# Shaping an antibody against RsfS

The target is RsfS, a bacterial ribosomal silencing factor. The site spans strands, loops and a helical stretch, mixing aromatic and aliphatic side chains with charged ones.

Target sequence: MNSTDLAHRISDIIFTKKGFNVLAIDLRNLVSFTDYFVICSADSDTQVKAIADQVDKVLSDEGIKCWHKEGLRALSWVLLDYVDVVVHIFKKESRDFYNLEKLWGDAPSEKMKDPLEKTAVKAK

Starting antibody Fv: VH: QVQLQQWGAGLLKPSETLSLTCAVYGGSFDNIPWSWIRQPPGKGLEWIGEINDKGSIKYNPSLKSRVTMSVDTSKNQFSLKVSSVTAADTAVYFCARLQGPGSPKEVWGKGTTVTVSS VL: QSVLTQPPSASGTPGQRVSISCSGSSSDYDEEYVWWYQQLPGTAPKLLIFLNNKRPSGVPDRFSGSKSGTSASLAISGLRSEDEADYYCAADDLDVHSWVFGTGTKVTVL

Backbone model:
Amino acid sequence: MNSTDLAHRISDIIFTKKGFNVLAIDLRNLVSFTDYFVICSADSDTQVKAIADQVDKVLSDEGIKCWHKEGLRALSWVLLDYVDVVVHIFKKESRDFYNLEKLWGDAPSEKMKDPLEKTAVKAK
Amino acid sequence: QVQLQQWGAGLLKPSETLSLTCAVYGGSFDNIPWSWIRQPPGKGLEWIGEINDKGSIKYNPSLKSRVTMSVDTSKNQFSLKVSSVTAADTAVYFCARLQGPGSPKEVWGKGTTVTVSS
Amino acid sequence: QSVLTQPPSASGTPGQRVSISCSGSSSDYDEEYVWWYQQLPGTAPKLLIFLNNKRPSGVPDRFSGSKSGTSASLAISGLRSEDEADYYCAADDLDVHSWVFGTGTKVTVL
């Protein structure tokens, strides 16, 4: 799985736990330490943990292992390092404070969409 | 490229308030945390805290009671105050943007030597 | 909050390899990324290594970093007289949102 496909896969997993404001930042032409950041927001500590656990579980089941994890005690900013993609899971307040998307404003980015919103049938 | 210039009073008496300012040139000030770090003579580096353009602050817990920080967004400046200084506050004080796991390129000011006389 | 402990000094002759350790005091934070800084006398610290083992542009490849558990290491191969400086490890602990610097190591080139 190439880094672009991995970034999109992680985004889809994040949406299954209601992560929101999901952004993929393309770093391939700017740095050598990774290809993408995938950044998302969550409303609570519990949701941050749910997103982190789901990404870890699903990718592990697919044979993709996480190299480094950080922030899993406080759950305000969780980092999951998959080498070619680094996942950043934020509580809203922490995301606003650090604002990685502004810091990397020169990089191409893609606002990701929930696959279910693309194909969902609204209930009356 | 981002550049930092810093200034402030270098000689203080005990009980006075230390006041330092750092100005950001050549890049974005907004929505980025900026740090203060100090280094006593012959000793290591101590992170004091960081502040963003909205005035949100994170302090080193060991220093929190005597330290305040502020921003002036109209001038792209951020400032540090340390109240009730003693000889233990004698240090070189740096402003910086530190490169965290998601941050852009790191930049440091040149430092301001602060001496608290007796 | 973690304490990052370094040996107070290290030395070598030109061309030798010098290694500096950085040890965390808490196993709960053994997965933290480590940064390394070089500080020449009278100057601001300069970033050498970030994210355990990555070099910024312009840092020679004779500087390398590694980390295992709560212990990290900076290695300087092909030691040069200009490498005589103080070296600090650092971490940005995402659980406490605080930068911590190591105790520092003075490297002397003999």

Binder residues are marked VH or VL and numbered sequentially along each chain, not by an antibody scheme; unmarked residues belong to the target. All structures and binding effects here are computed predictions, not experimental findings.

## 1. VL L94V

VL L94, in CDR-L3, rests against target E70 and W77. Which way does predicted affinity move with valine?

Sharply downward. No reliable bound pose emerges, so the reason is uncertain, but valine may be too short to cover W77.

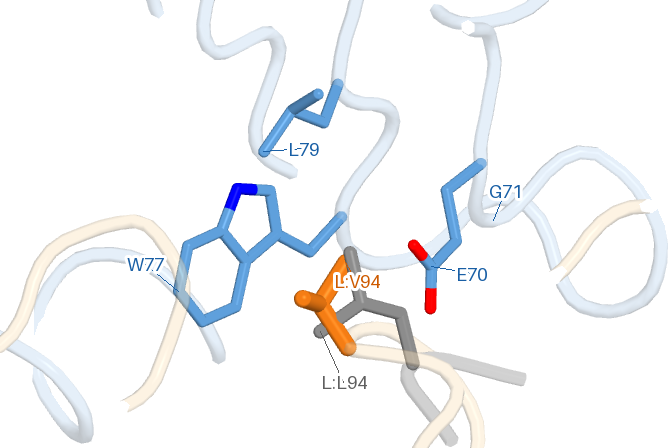
VL L94V near target E70 and W77, with the old side chain gray, the new one orange and target residues blue. Dashes in these pictures mark polar contacts in a single prediction; the discussion ignores those that don't recur across predictions.

## 2. VH N52L

VH N52, in CDR-H2, lies against target F97. What is leucine's predicted effect on binding?

Negative, and strongly so. The complex cannot be modelled with confidence; perhaps the loop needs a compact polar residue despite its hydrophobic neighbour.

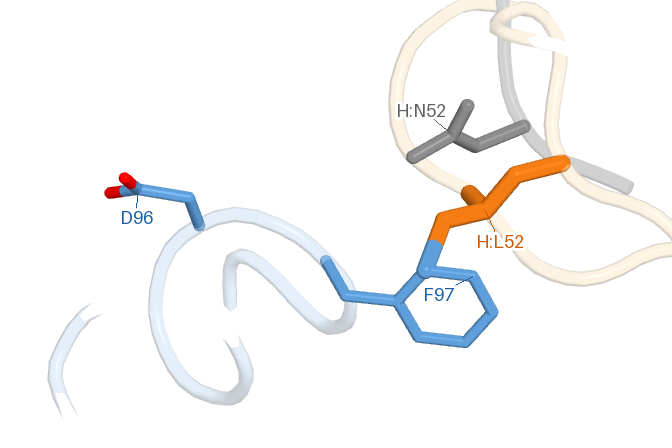
VH N52L beside target D96 and F97.

## 3. VL H97E

VL H97, in CDR-L3, hydrogen-bonds to target S76 and Y98 and leans on the latter. Would glutamate be worth keeping?

Yes, predicted binding improves, and the mutation enters the working design. Glutamate retains only the S76 bond, while VL E32 and VL Y33 gain packing against E70 and D81 respectively. The benefit may come from how the light chain settles.

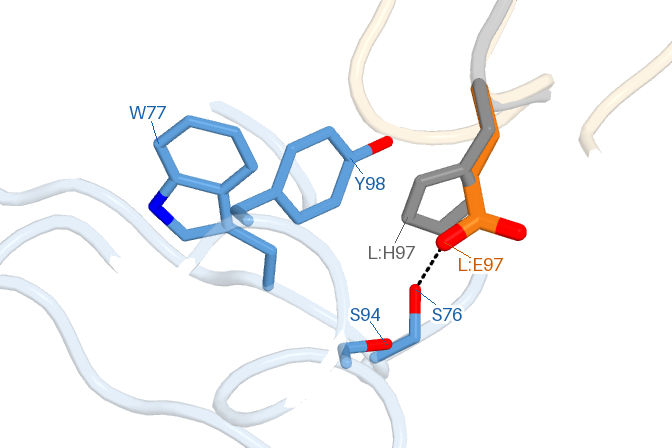
VL H97E among target S76, W77, S94 and Y98.

## 4. VL Y33L

VL Y33, in CDR-L1, contacts target H68, L79 and D81, hydrogen-bonding to the last. Is leucine predicted to be enhancing, neutral or detrimental?

Detrimental. Leucine touches H68 and E70 but cannot bond to D81. VL E31 loses its backbone bond to H68, and VL D93 approaches the like-charged E70. These costs seem to outweigh a new salt bridge from VL K54 to D81.

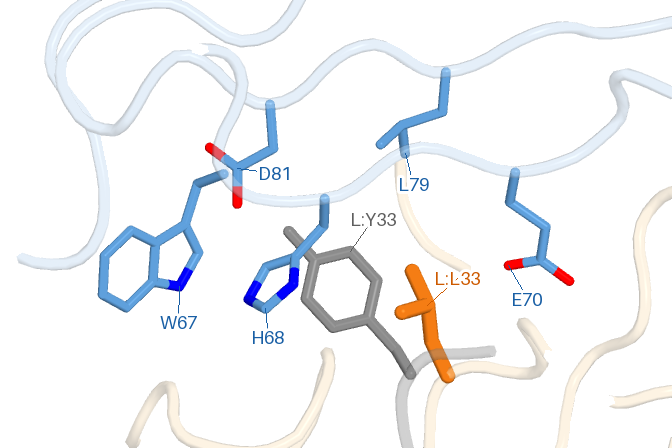
VL Y33L with target H68, E70, L79 and D81.

## 5. VL D95W

VL D95, in CDR-L3, nestles against the target loop at G71, R73 and A74. It hydrogen-bonds to the backbone of the last two and forms a salt bridge with R73. Is tryptophan a good or bad idea?

A bad idea: predicted binding drops. Tryptophan finds no lasting contact, and VL E97 loses its bond to S76. New VH contacts with K102 and L103 apparently cannot replace the carboxylate's hold on the loop.

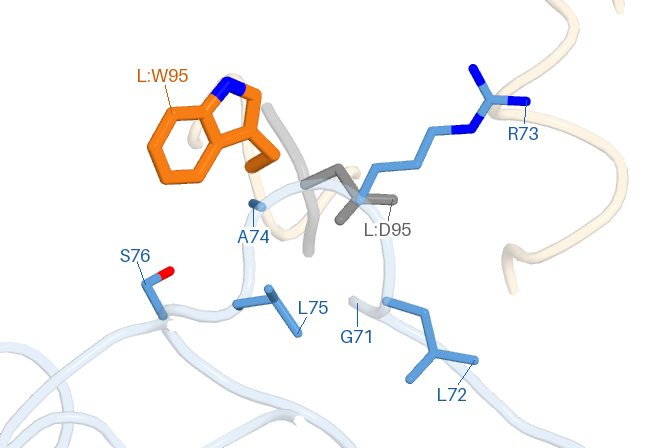
VL D95W beside the target loop from G71 to S76.

## 6. VL D95V

The working design still has VL D95 bonded to target R73 and A74. Does valine give RsfS a stronger partner?

No, a far weaker one is predicted. Valine makes no steady contact, and VL E32 parts from E70. Since a small residue also fails, lost polar bonds are a likelier cause than bulk alone.

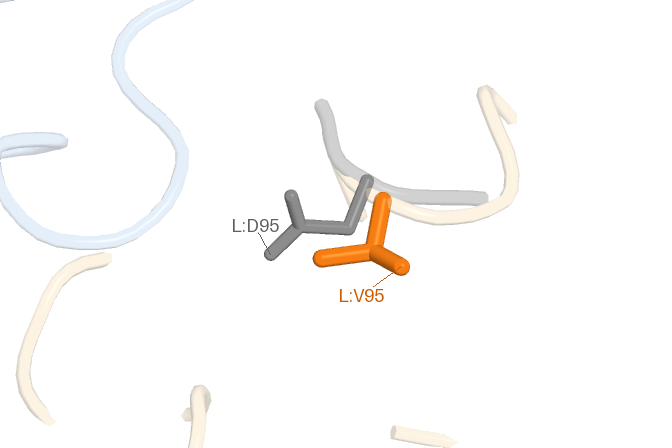
VL D95V, with the old binder laid onto the new pose and no target residue near enough to draw.

## 7. VH S103V

VH S103, in CDR-H3, only grazes target W104. Where does valine take the predicted affinity?

Nowhere much, so serine stays. Valine meets L103 while VL Y33 loses its packing against D81, possibly an even trade.

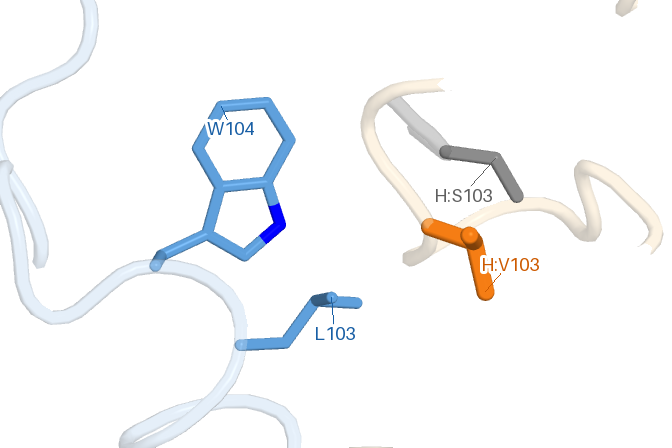
VH S103V next to target L103 and W104.

## 8. VL D95Y

VL D95 pairs with the charge of target R73 and with the loop's backbone. What is tyrosine's expected effect?

Negative. Tyrosine lies against R73 but makes neither the salt bridge nor the hydrogen bonds, and CDR-H3 loses contacts with L79 and W104. A hydroxyl appears to be no substitute for the carboxylate.

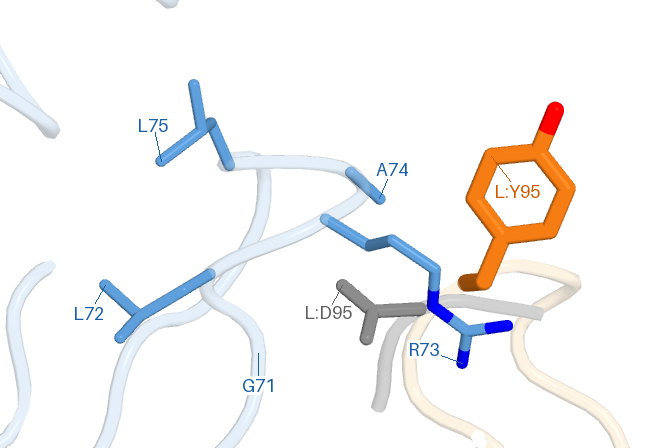
VL D95Y beside the target loop from G71 to L75.

## 9. VH K58A

VH K58, in CDR-H2, lies along target F97 and Y98. If alanine were adopted, would it earn its place?

No, modelled binding declines. Alanine scarcely reaches F97 and leaves Y98, suggesting that lysine's long hydrocarbon stem provides useful cover for these rings.

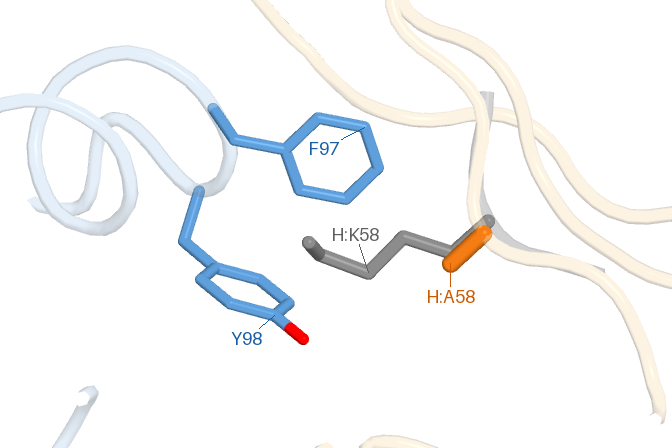
VH K58A with target F97 and Y98.

## 10. VL Y29R

VL Y29, in CDR-L1, touches target R73. How should arginine's predicted effect be classed: enhancing, neutral or detrimental?

Neutral, and tyrosine stays. Arginine holds no stable contact, and VL E32 comes away from E70. Both lost contacts therefore seem dispensable.

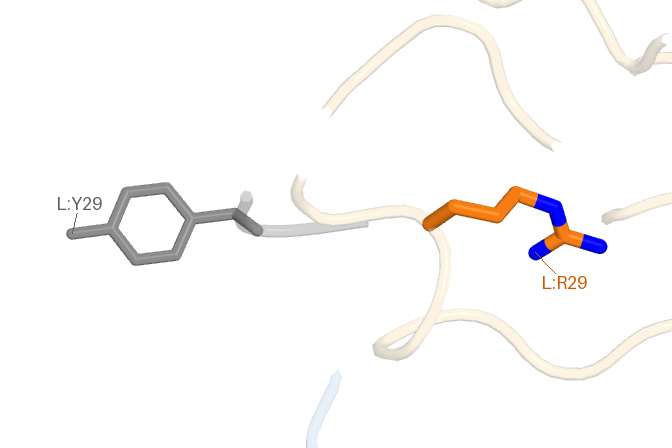
VL Y29R, with the old binder overlaid on the new pose and no target residue within drawing range.

## 11. VL L94W

VL L94 sits against target E70 and W77. Is tryptophan here a good or bad idea for binding?

A bad one: predicted affinity falls steeply. With no trustworthy pose, crowding is only a guess. Taken with valine, however, the result suggests a space suited to leucine's size and shape.

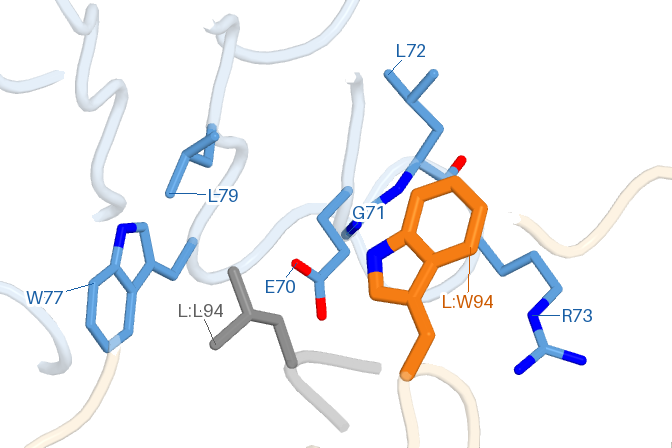
VL L94W laid onto the earlier design's pose, near target E70, W77 and L79.

## 12. VH P101W

VH P101, in CDR-H3, touches W77 and L79 on the target's strands. Does tryptophan make the antibody a stronger partner?

Yes, a far stronger one by prediction, and the working design takes it on. Tryptophan keeps both contacts, reaches F37, V86 and H88, and makes a backbone hydrogen bond to W104. Its broad ring probably fills a largely hydrophobic hollow that proline leaves partly empty. Elsewhere, VL E97 gains a bond to Y98 as VH K58 leaves that ring.

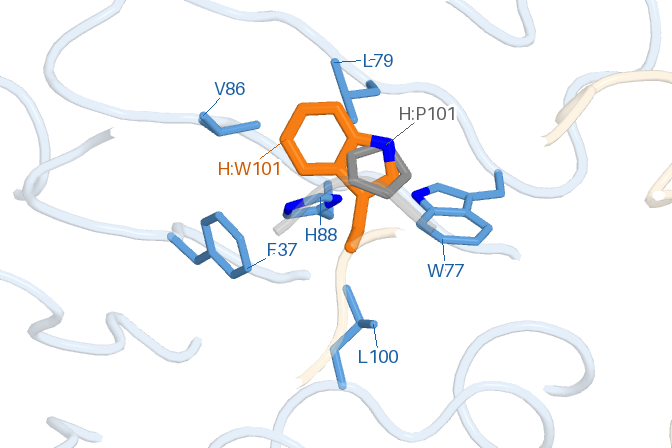
VH P101W among target F37, W77, L79, V86, H88 and L100.

## 13. VH P33L

VH P33, in CDR-H1, rests on target F97. In which direction does leucine move computed affinity?

Neither; it stays about level, and proline remains. Leucine reaches Y98 as well as F97, but neighbouring contacts with N99, K102 and W104 reshuffle, so gains and losses may cancel.

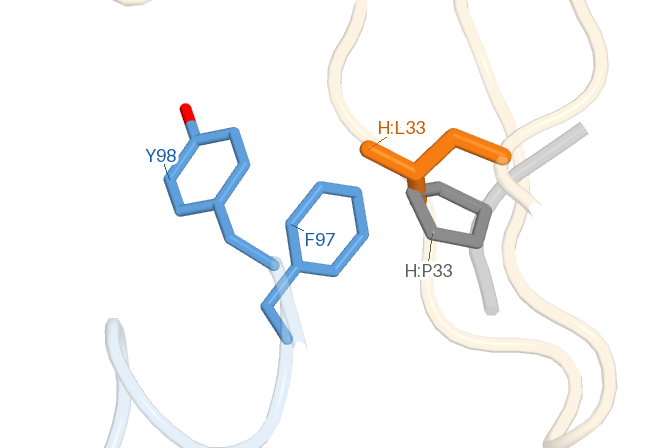
VH P33L beside target F97 and Y98.

## 14. VL D92L

VL D92, in CDR-L3, only brushes target E70 and W77. What verdict describes leucine's predicted effect?

Positive, and the mutation is kept. Leucine packs against W77, while VL E97 gains a hydrogen bond to S94 and packing with Y98. Covering the aromatic ring and removing a negative charge near E70 may both help.

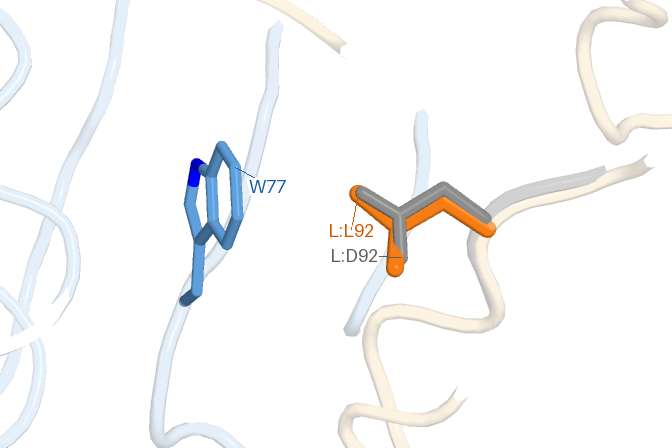
VL D92L next to target W77.

## What RsfS wants from a binder

The best design combines VL H97E, VH P101W and VL D92L. It is predicted to bind far better than the start, with a confidently modelled interface.

Final sequence: VH: QVQLQQWGAGLLKPSETLSLTCAVYGGSFDNIPWSWIRQPPGKGLEWIGEINDKGSIKYNPSLKSRVTMSVDTSKNQFSLKVSSVTAADTAVYFCARLQGWGSPKEVWGKGTTVTVSS VL: QSVLTQPPSASGTPGQRVSISCSGSSSDYDEEYVWWYQQLPGTAPKLLIFLNNKRPSGVPDRFSGSKSGTSASLAISGLRSEDEADYYCAALDLDVESWVFGTGTKVTVL

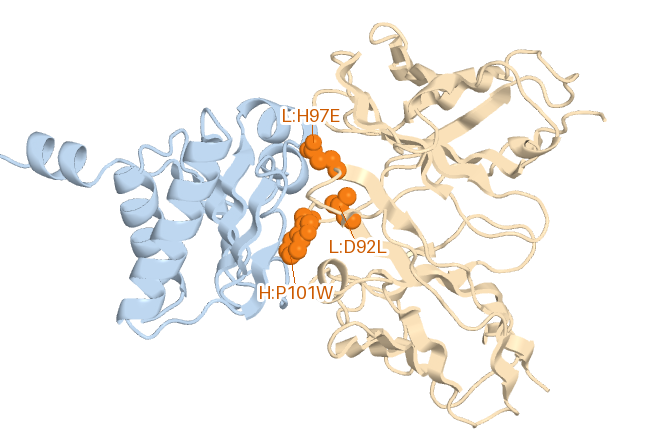
The whole final complex, with the target pale blue, the binder pale orange and side chains changed from the start as orange spheres.

The predictions favor hydrophobic cover over the strands around target W77 and L79: a large aromatic, tryptophan, at VH 101, and leucines at VL 92 and VL 94.

Around that core they favor specific polar partners: aspartate at VL 95 for R73 and the loop backbone, tyrosine at VL 33 for D81, and glutamate at VL 97 for S94 and Y98. Beside target F97, they prefer asparagine at VH 52 and a long lysine at VH 58. VH 33, VH 103 and VL 29 each tolerate the one substitution tried.

They argue against resizing VL L94, trimming VH K58, or trading the polar groups of VL D95, VL Y33 and VH N52 for hydrophobic surface.